The target is a YmaF family protein from the Terrabacteria group.

Target sequence: MKKRTFSKVTKCRRAQRHDHEFEGSTKLAEEGDDRHNHRFAGVSGPAIKRGSSHVHEIDLTRTDFFGHFHQLKKITTGPAIKVGNGKHVHFVKGATTLADGHVHQFNFATLIDSPLT

Starting binder sequence: SLIALFRRYAANPEEFLESYYEDDAGAKLAAAFNMLKDRDPEEAKRHLERLLAAAEKRPDAKDARMLLREMLENVEDTIAEMRRERRRRMASG

A model of the two together, with the target as the first chain:
Amino acid sequence: MKKRTFSKVTKCRRAQRHDHEFEGSTKLAEEGDDRHNHRFAGVSGPAIKRGSSHVHEIDLTRTDFFGHFHQLKKITTGPAIKVGNGKHVHFVKGATTLADGHVHQFNFATLIDSPLT
Amino acid sequence: SLIALFRRYAANPEEFLESYYEDDAGAKLAAAFNMLKDRDPEEAKRHLERLLAAAEKRPDAKDARMLLREMLENVEDTIAEMRRERRRRMASG
């Protein structure tokens, strides 16, 4: 039986032991003087197996303010795309939560994977 | 800067492809892409088309082709959205 804290595991696969930082801007929304976008940054959840590859969930990520804010909530990334030296990225496309009567679309690439340990 | 790096690779696609694994050129391009696509998606599209055309000629460039195709699709969607929004603004006055 494990006697250690839950912050440590005895066995872990590589895909379960990494996440990705990300940053970007939403696309523009609204019109006239109200036309704007939002900036965001965050860290994905851990790898989730999907077929022969994996994806990540991006959740609870708040944008910056323009009199209001939105969230990236329960967004699933695309699959891993290799970028050299054993590193990979994921592409992310979706819409923010509704706030101030509108949503923003987004599409961006994550940064490379970073190990949790 | 990262945008200058993107432009350099577009001007010299073989440099990008030869550096893809050893010098992390793929990772560097991905980072630069996020910045350039928001600033100038039409320029990003032109650069990606040049890079992809070169990558399609090299049998060993499968990962680079996958990366470039995703980037190009992403930027095409951005351009299409911008064009739709411009048309809506013109129609509403």

Every structure and every effect on binding described here is a computed estimate, not a measurement.

Q: The starting binder is the reference for step 1. Its Ala30, in helix 3, grazes target Val89. Could A30G boost predicted affinity?

A: No, it likely reduces binding. Gly30 has no lasting target contact. Binder Asn34 and Met71 also lose their contacts, although Glu81 gains a salt bridge to target Arg35. Glycine may loosen the helix and its packing.

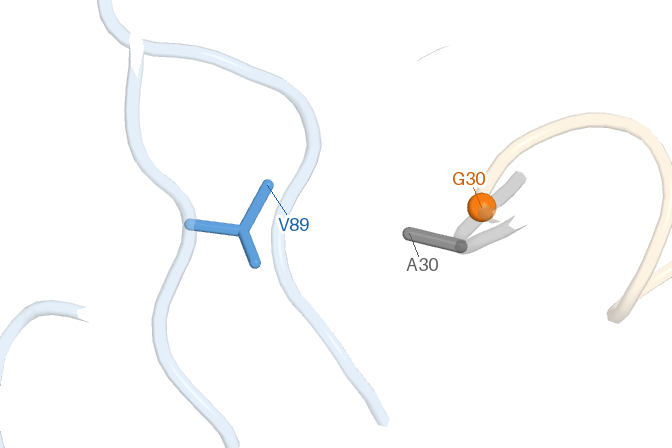
A30G near target Val89, with the old side chain gray, the new one orange and target residues blue. The close-ups each come from a single predicted structure, whose polar contacts are dashed; the discussion ignores those that don't recur across predictions.

Q: Binder Asn34, in helix 3, rests against target Ala109 and hydrogen-bonds to its backbone. Is N34Y expected to be affinity-enhancing or affinity-reducing?

A: It is expected to be neither, so the reference stays. Tyr34 keeps both interactions, apparently doing the same job. New salt bridges elsewhere, to target Lys93 and Lys27, bring no clear benefit.

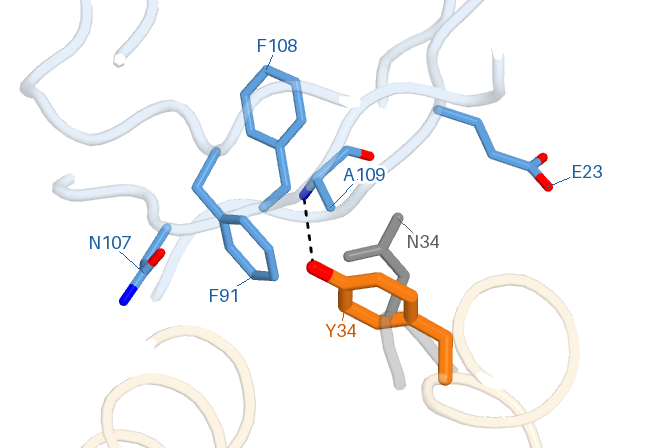
N34Y with target Phe91, Asn107, Phe108 and Ala109.

Q: Binder Leu67, in helix 5, nestles against Ile81, Val83 and Phe91 on the target's strands. Does the L67S variant enhance binding in the model?

A: No, it reduces predicted binding and is dropped. Ser67 only skims target Ile81 and Phe91. A small polar side chain probably leaves this hydrophobic patch poorly covered.

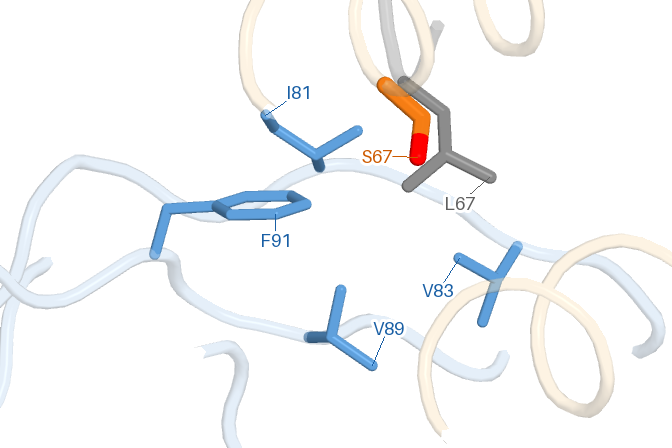
L67S with target Ile81, Val83, Val89 and Phe91.

Q: Binder Glu22, in a loop, lightly touches target Asn85. Is E22T a neutral change as far as predicted binding goes?

A: Yes, it is about neutral, and the reference stays. Thr22 makes no steady target contact, while binder Asp24 gains a salt bridge to target Lys87. The glutamate's faint contact seems dispensable.

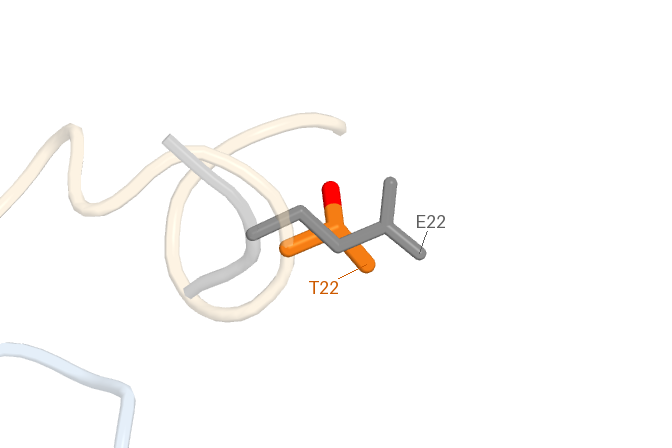
E22T, with no target residue close enough to draw.

Q: Binder Asp24, in the same loop, lies against target Asn85 and hydrogen-bonds to it. Binder Glu70, in helix 5, leans on target Ile81 and Phe91. Is predicted binding impaired by D24G with E70Q?

A: Not at all; it is enhanced, and this double mutant becomes the reference. Gly24 only brushes target Val83, Gly84 and Asn85, while Gln70 keeps the glutamate's contacts. Glycine may let the loop settle, or an uncharged glutamine may suit the hydrophobic patch better. Neither mutation is tested alone, so the credit cannot be assigned.

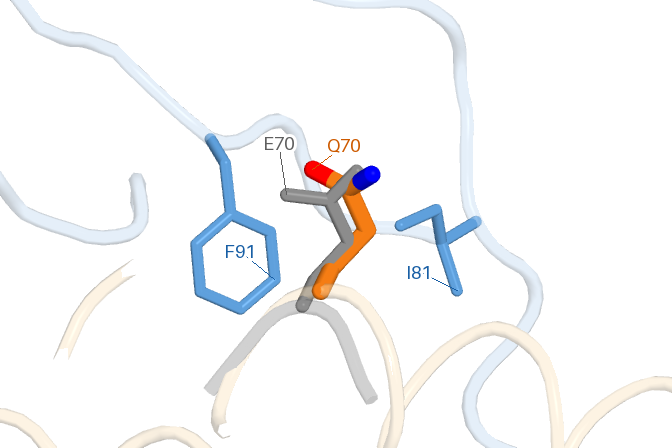
E70Q with target Ile81 and Phe91.

Q: Binder Asp23, also in the loop, has no regular contact with the target. Could D23E boost predicted affinity?

A: No, binding likely stays level, and the reference is unchanged. Glu23 makes no steady contact either, so lengthening this acidic side chain probably matters little.

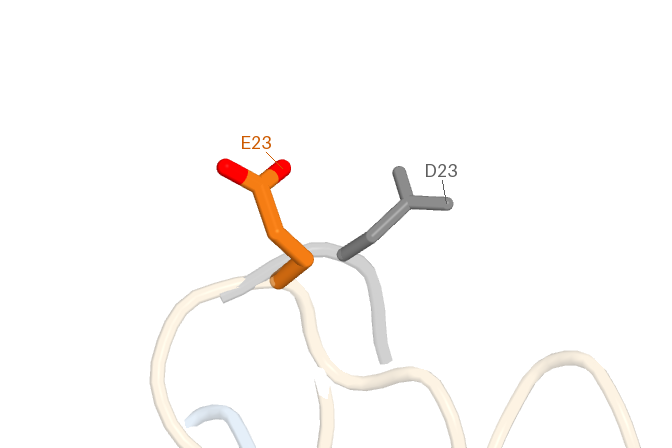
D23E, with no target residue near enough to show.

Q: Binder Leu67 covers target Ile81, Val83 and Phe91. Further along helix 5, Asn74 touches and hydrogen-bonds to target Asn107. Is L67F with N74E expected to be affinity-enhancing or affinity-reducing?

A: It is expected to be strongly reducing, and both mutations are dropped. Phe67 contacts target Val83, Val89 and Phe91 but leaves Ile81. Glu74 lies against target Phe91 and Asn107 without the hydrogen bond. The rigid ring may fit badly, the new charge may be costly beside Phe91, or both.

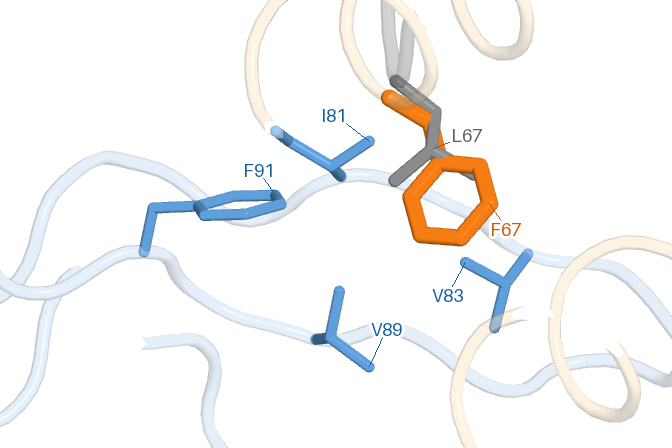
L67F with target Ile81, Val83, Val89 and Phe91.

Q: Binder Tyr21, in the loop, shares a backbone hydrogen bond with target Asn85, and Leu67 sits on the hydrophobic patch. Does the variant combining Y21A and L67K enhance binding in the model?

A: No, predicted binding falls sharply, and the reference stays. The variant cannot be placed reliably on the target, so its contacts are unknown. Burying lysine's charge is a plausible cause, but losing the tyrosine ring may also contribute.

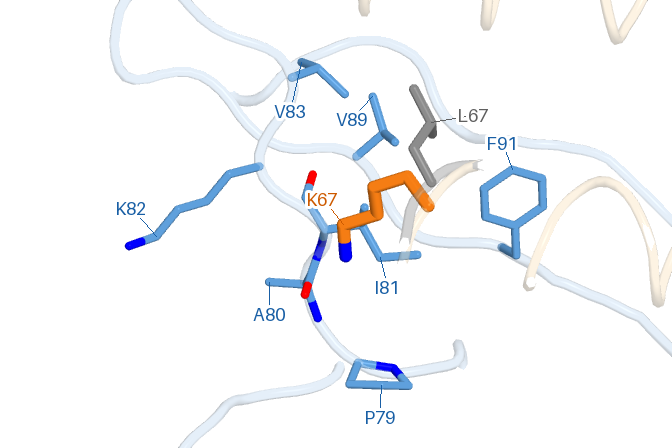
L67K laid onto the earlier design's pose, with target Ile81, Val83, Val89 and Phe91 among the residues drawn.

Q: The reference still has Leu67 against target Ile81, Val83 and Phe91. Is L67A a neutral change for predicted binding?

A: No, it is detrimental and is discarded. Ala67 scarcely reaches target Ile81 and Phe91, and binder Gln70 loses touch with Ile81. Since alanine and serine both fall short, being nonpolar seems insufficient here: the position probably needs leucine's bulk too.

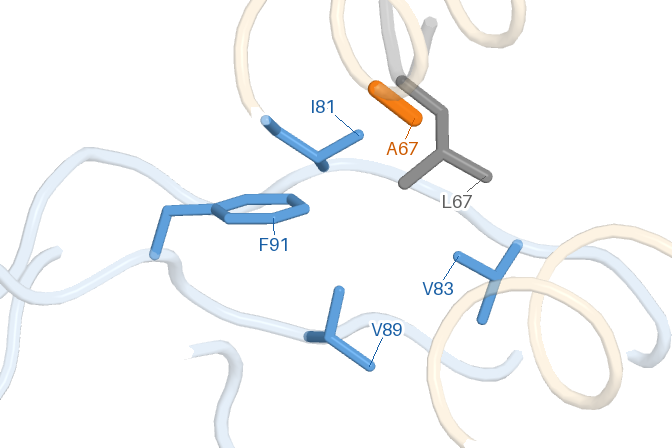
L67A with target Ile81, Val83, Val89 and Phe91.

Q: In the current reference, binder Phe33 in helix 3 only grazes target Phe91. Is predicted binding impaired by F33W?

A: Not at all; it is greatly enhanced, and this variant becomes the reference. Trp33 presses against target Phe91, Phe108 and Ala109, and binder Lys37 now meets Phe108 too. The larger ring system likely covers nonpolar surface that phenylalanine cannot reach.

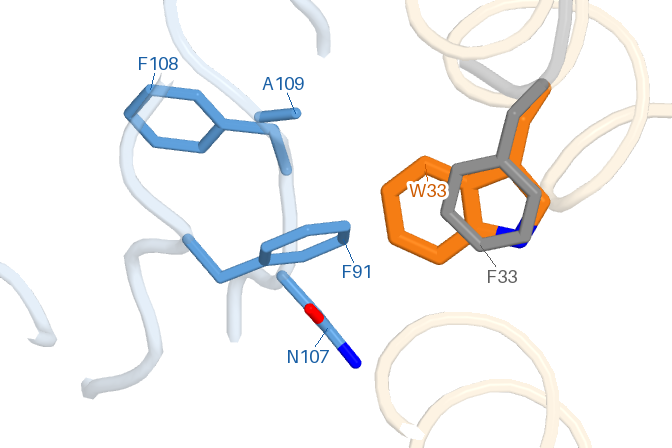
F33W with target Phe91, Asn107, Phe108 and Ala109.

Q: Binder Glu22 brushes target Asn85. Binder Lys37, in helix 3, hydrogen-bonds to the backbone of target Asn107, rests on Phe108 and lies near the like charge of Lys27. Could E22P with K37W boost predicted affinity?

A: No, the pair likely reduces binding and is dropped. Pro22 still brushes target Asn85. Trp37 lies against target Lys27 but gives up Asn107 and Phe108, and binder Asp38 loses its salt bridge to Lys27. These losses may outweigh relief of the charge repulsion, though this step cannot separate the two mutations.

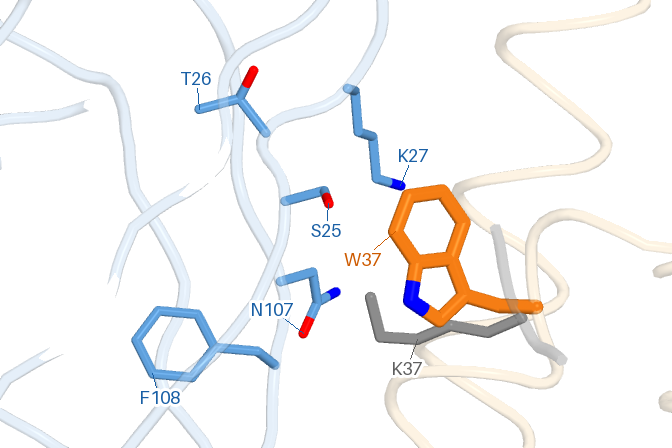
K37W with target Ser25, Thr26, Lys27, Asn107 and Phe108.

Q: Binder Lys37 retains its contacts with target Asn107 and Phe108 in the reference. Is K37W alone expected to be affinity-enhancing or affinity-reducing?

A: It is expected to be strongly reducing, so lysine stays. Trp37 finds no stable contact, and binder Trp33 loses target Ala109. Lysine's slender chain and amino tip probably reach the target backbone in a way a bulky ring cannot. The contacts do not clearly explain why the loss is milder with E22P.

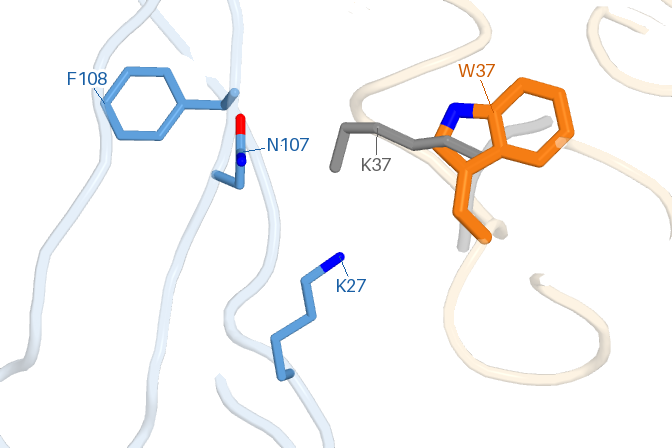
K37W with target Lys27, Asn107 and Phe108.

Q: Binder Gly26, in helix 3, forms a backbone-to-backbone hydrogen bond with target Val83. Does the G26D variant enhance binding in the model?

A: No, predicted binding drops steeply, and glycine stays. No trustworthy binding arrangement emerges. The backbones approach so closely here that there is probably no room for aspartate, whose charge would also be costly to bury.

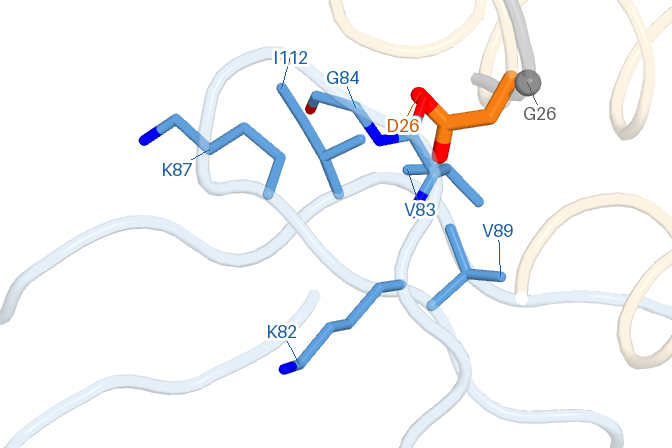
G26D laid onto the earlier design's pose, with target Lys82, Val83, Gly84, Lys87, Val89 and Ile112.

Q: In helix 3, binder Asn34 touches target Ala109 and hydrogen-bonds to its backbone, while Asp38 forms a salt bridge with target Lys27. Is N34W with D38V a neutral change for predicted binding?

A: Yes, it is roughly neutral, and the reference stays. Trp34 just skims target Asn107, Val38 has no steady contact, and binder Trp33 loses target Phe108 and Ala109. Gains in helix 5 may compensate: Met66 meets target Ile81, Glu73 pairs with target Lys93, and Asn74 bonds to the backbone of target Asn107.

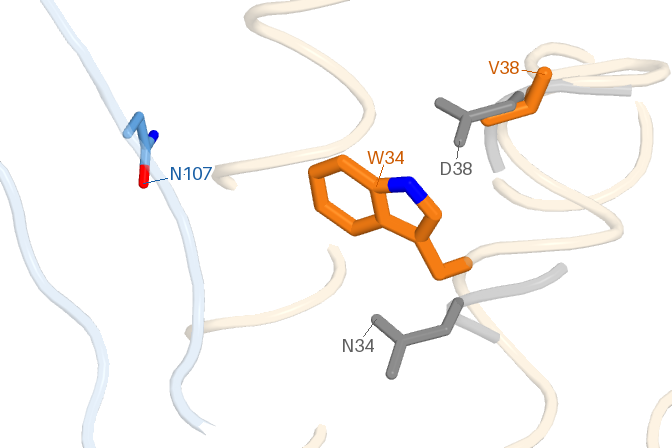
N34W and D38V near target Asn107, with the old binder laid onto the new pose.

Q: Binder Asn74, in helix 5, touches and hydrogen-bonds to target Asn107. Is predicted binding impaired by N74M?

A: Not at all; it is enhanced, and this variant becomes the reference. Met74 stretches across target Phe91, Lys93 and Asn107. Binder Lys37 gains a hydrogen bond to Asn107, while Asp77 loses its salt bridge to Lys93. A flexible nonpolar chain likely suits Phe91's ring and the hydrocarbon stem of Lys93.

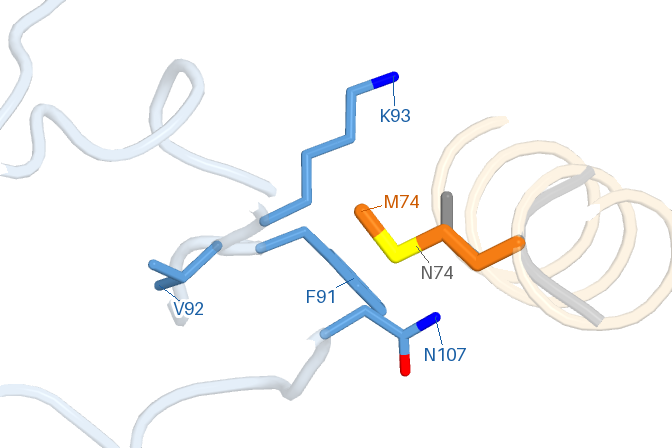
N74M with target Phe91, Val92, Lys93 and Asn107.

Q: Binder Glu85, late in helix 5, forms a salt bridge with Arg35 in a target loop but sits near target Glu31, also negative. Could E85Y boost predicted affinity?

A: No, binding likely stays level, and the reference holds. Tyr85 lies against both target residues, and binder Arg88 gains a salt bridge to Glu31. Losing an attraction and a repulsion together may roughly cancel out.

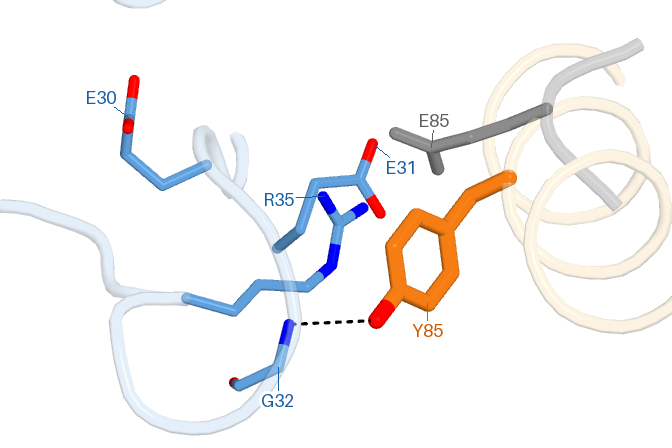
E85Y with target Glu30, Glu31, Gly32 and Arg35.

Q: Binder Glu85 remains close to target Arg35 and Glu31. Is E85Q expected to be affinity-enhancing or affinity-reducing?

A: It is expected to be neither, and is not kept. Gln85 hydrogen-bonds to target Arg35 in place of the salt bridge. With acidic, aromatic and amide side chains faring alike, this position seems tolerant.

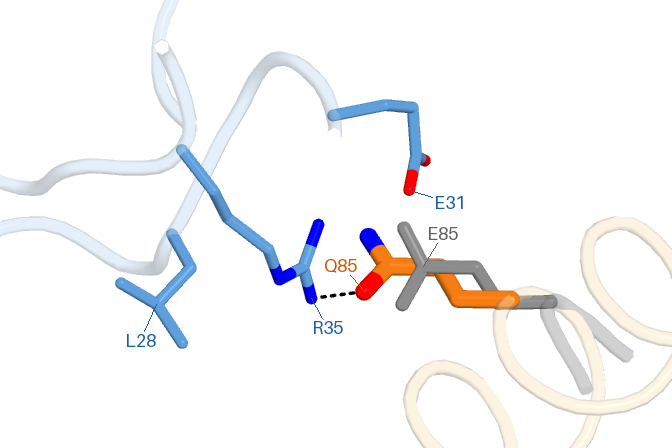
E85Q with target Leu28, Glu31 and Arg35.

Q: Binder Met74 spans target Phe91, Lys93 and Asn107. Does the M74Y variant enhance binding in the model?

A: No, it reduces predicted binding, so methionine stays. Tyr74 contacts target Lys27 and Asn107, leaving Phe91 and Lys93, and binder Lys37 loses its added hydrogen bond to Asn107. The stiff ring probably cannot follow the surface as methionine does.

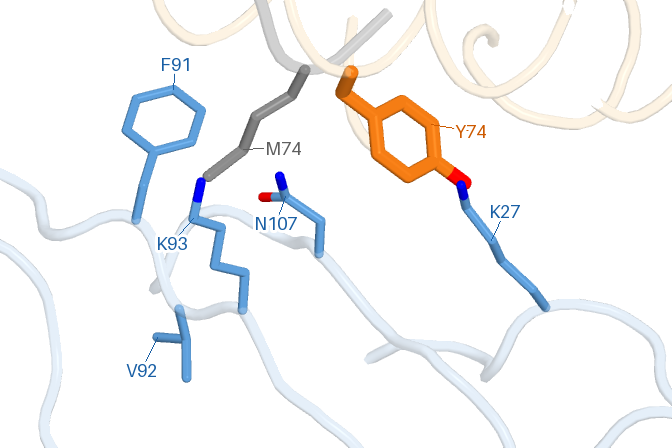
M74Y with target Lys27, Phe91, Val92, Lys93 and Asn107.

The best design overall is the reference from step 15, carrying D24G, F33W, E70Q and N74M. It is predicted to bind far better than the start, with a confidently modelled interface.

Final binder sequence: SLIALFRRYAANPEEFLESYYEDGAGAKLAAAWNMLKDRDPEEAKRHLERLLAAAEKRPDAKDARMLLRQMLEMVEDTIAEMRRERRRRMASG

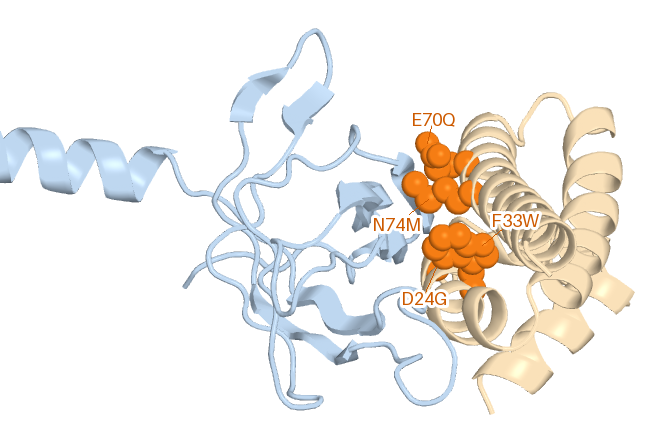
The final complex, with the target pale blue, the binder pale orange and side chains that differ from the start as orange spheres.

The predictions favor a binder that covers the target's hydrophobic strand surface, around Ile81, Val83, Phe91 and Phe108, with well-fitted side chains. That means a medium-sized aliphatic leucine at binder position 67, a broad tryptophan at 33 and a flexible methionine at 74. Binder Gln70 and Met71 add to this cover, although Gln70 is favored only as a pair with Gly24.

They also favor keeping hydrogen bonds to the target's backbone. Binder Gly26 and Ala27 meet target Val83, Tyr20 and Tyr21 bond to target Lys82 and Asn85, and Lys37 reaches target Asn107. Of these, only Gly26 and Lys37 are mutated alone, and both appear important. Binder positions 22, 23, 34 and 85 tolerate the substitutions tried, and extra salt bridges at the edges bring no clear predicted gain.

The predictions argue against small side chains at binder position 67, glycine at 30, aspartate at 26, tryptophan at 37 and tyrosine at 74. Charges on the hydrophobic patch and phenylalanine at 67 also look unfavorable, but that evidence comes only from double mutants.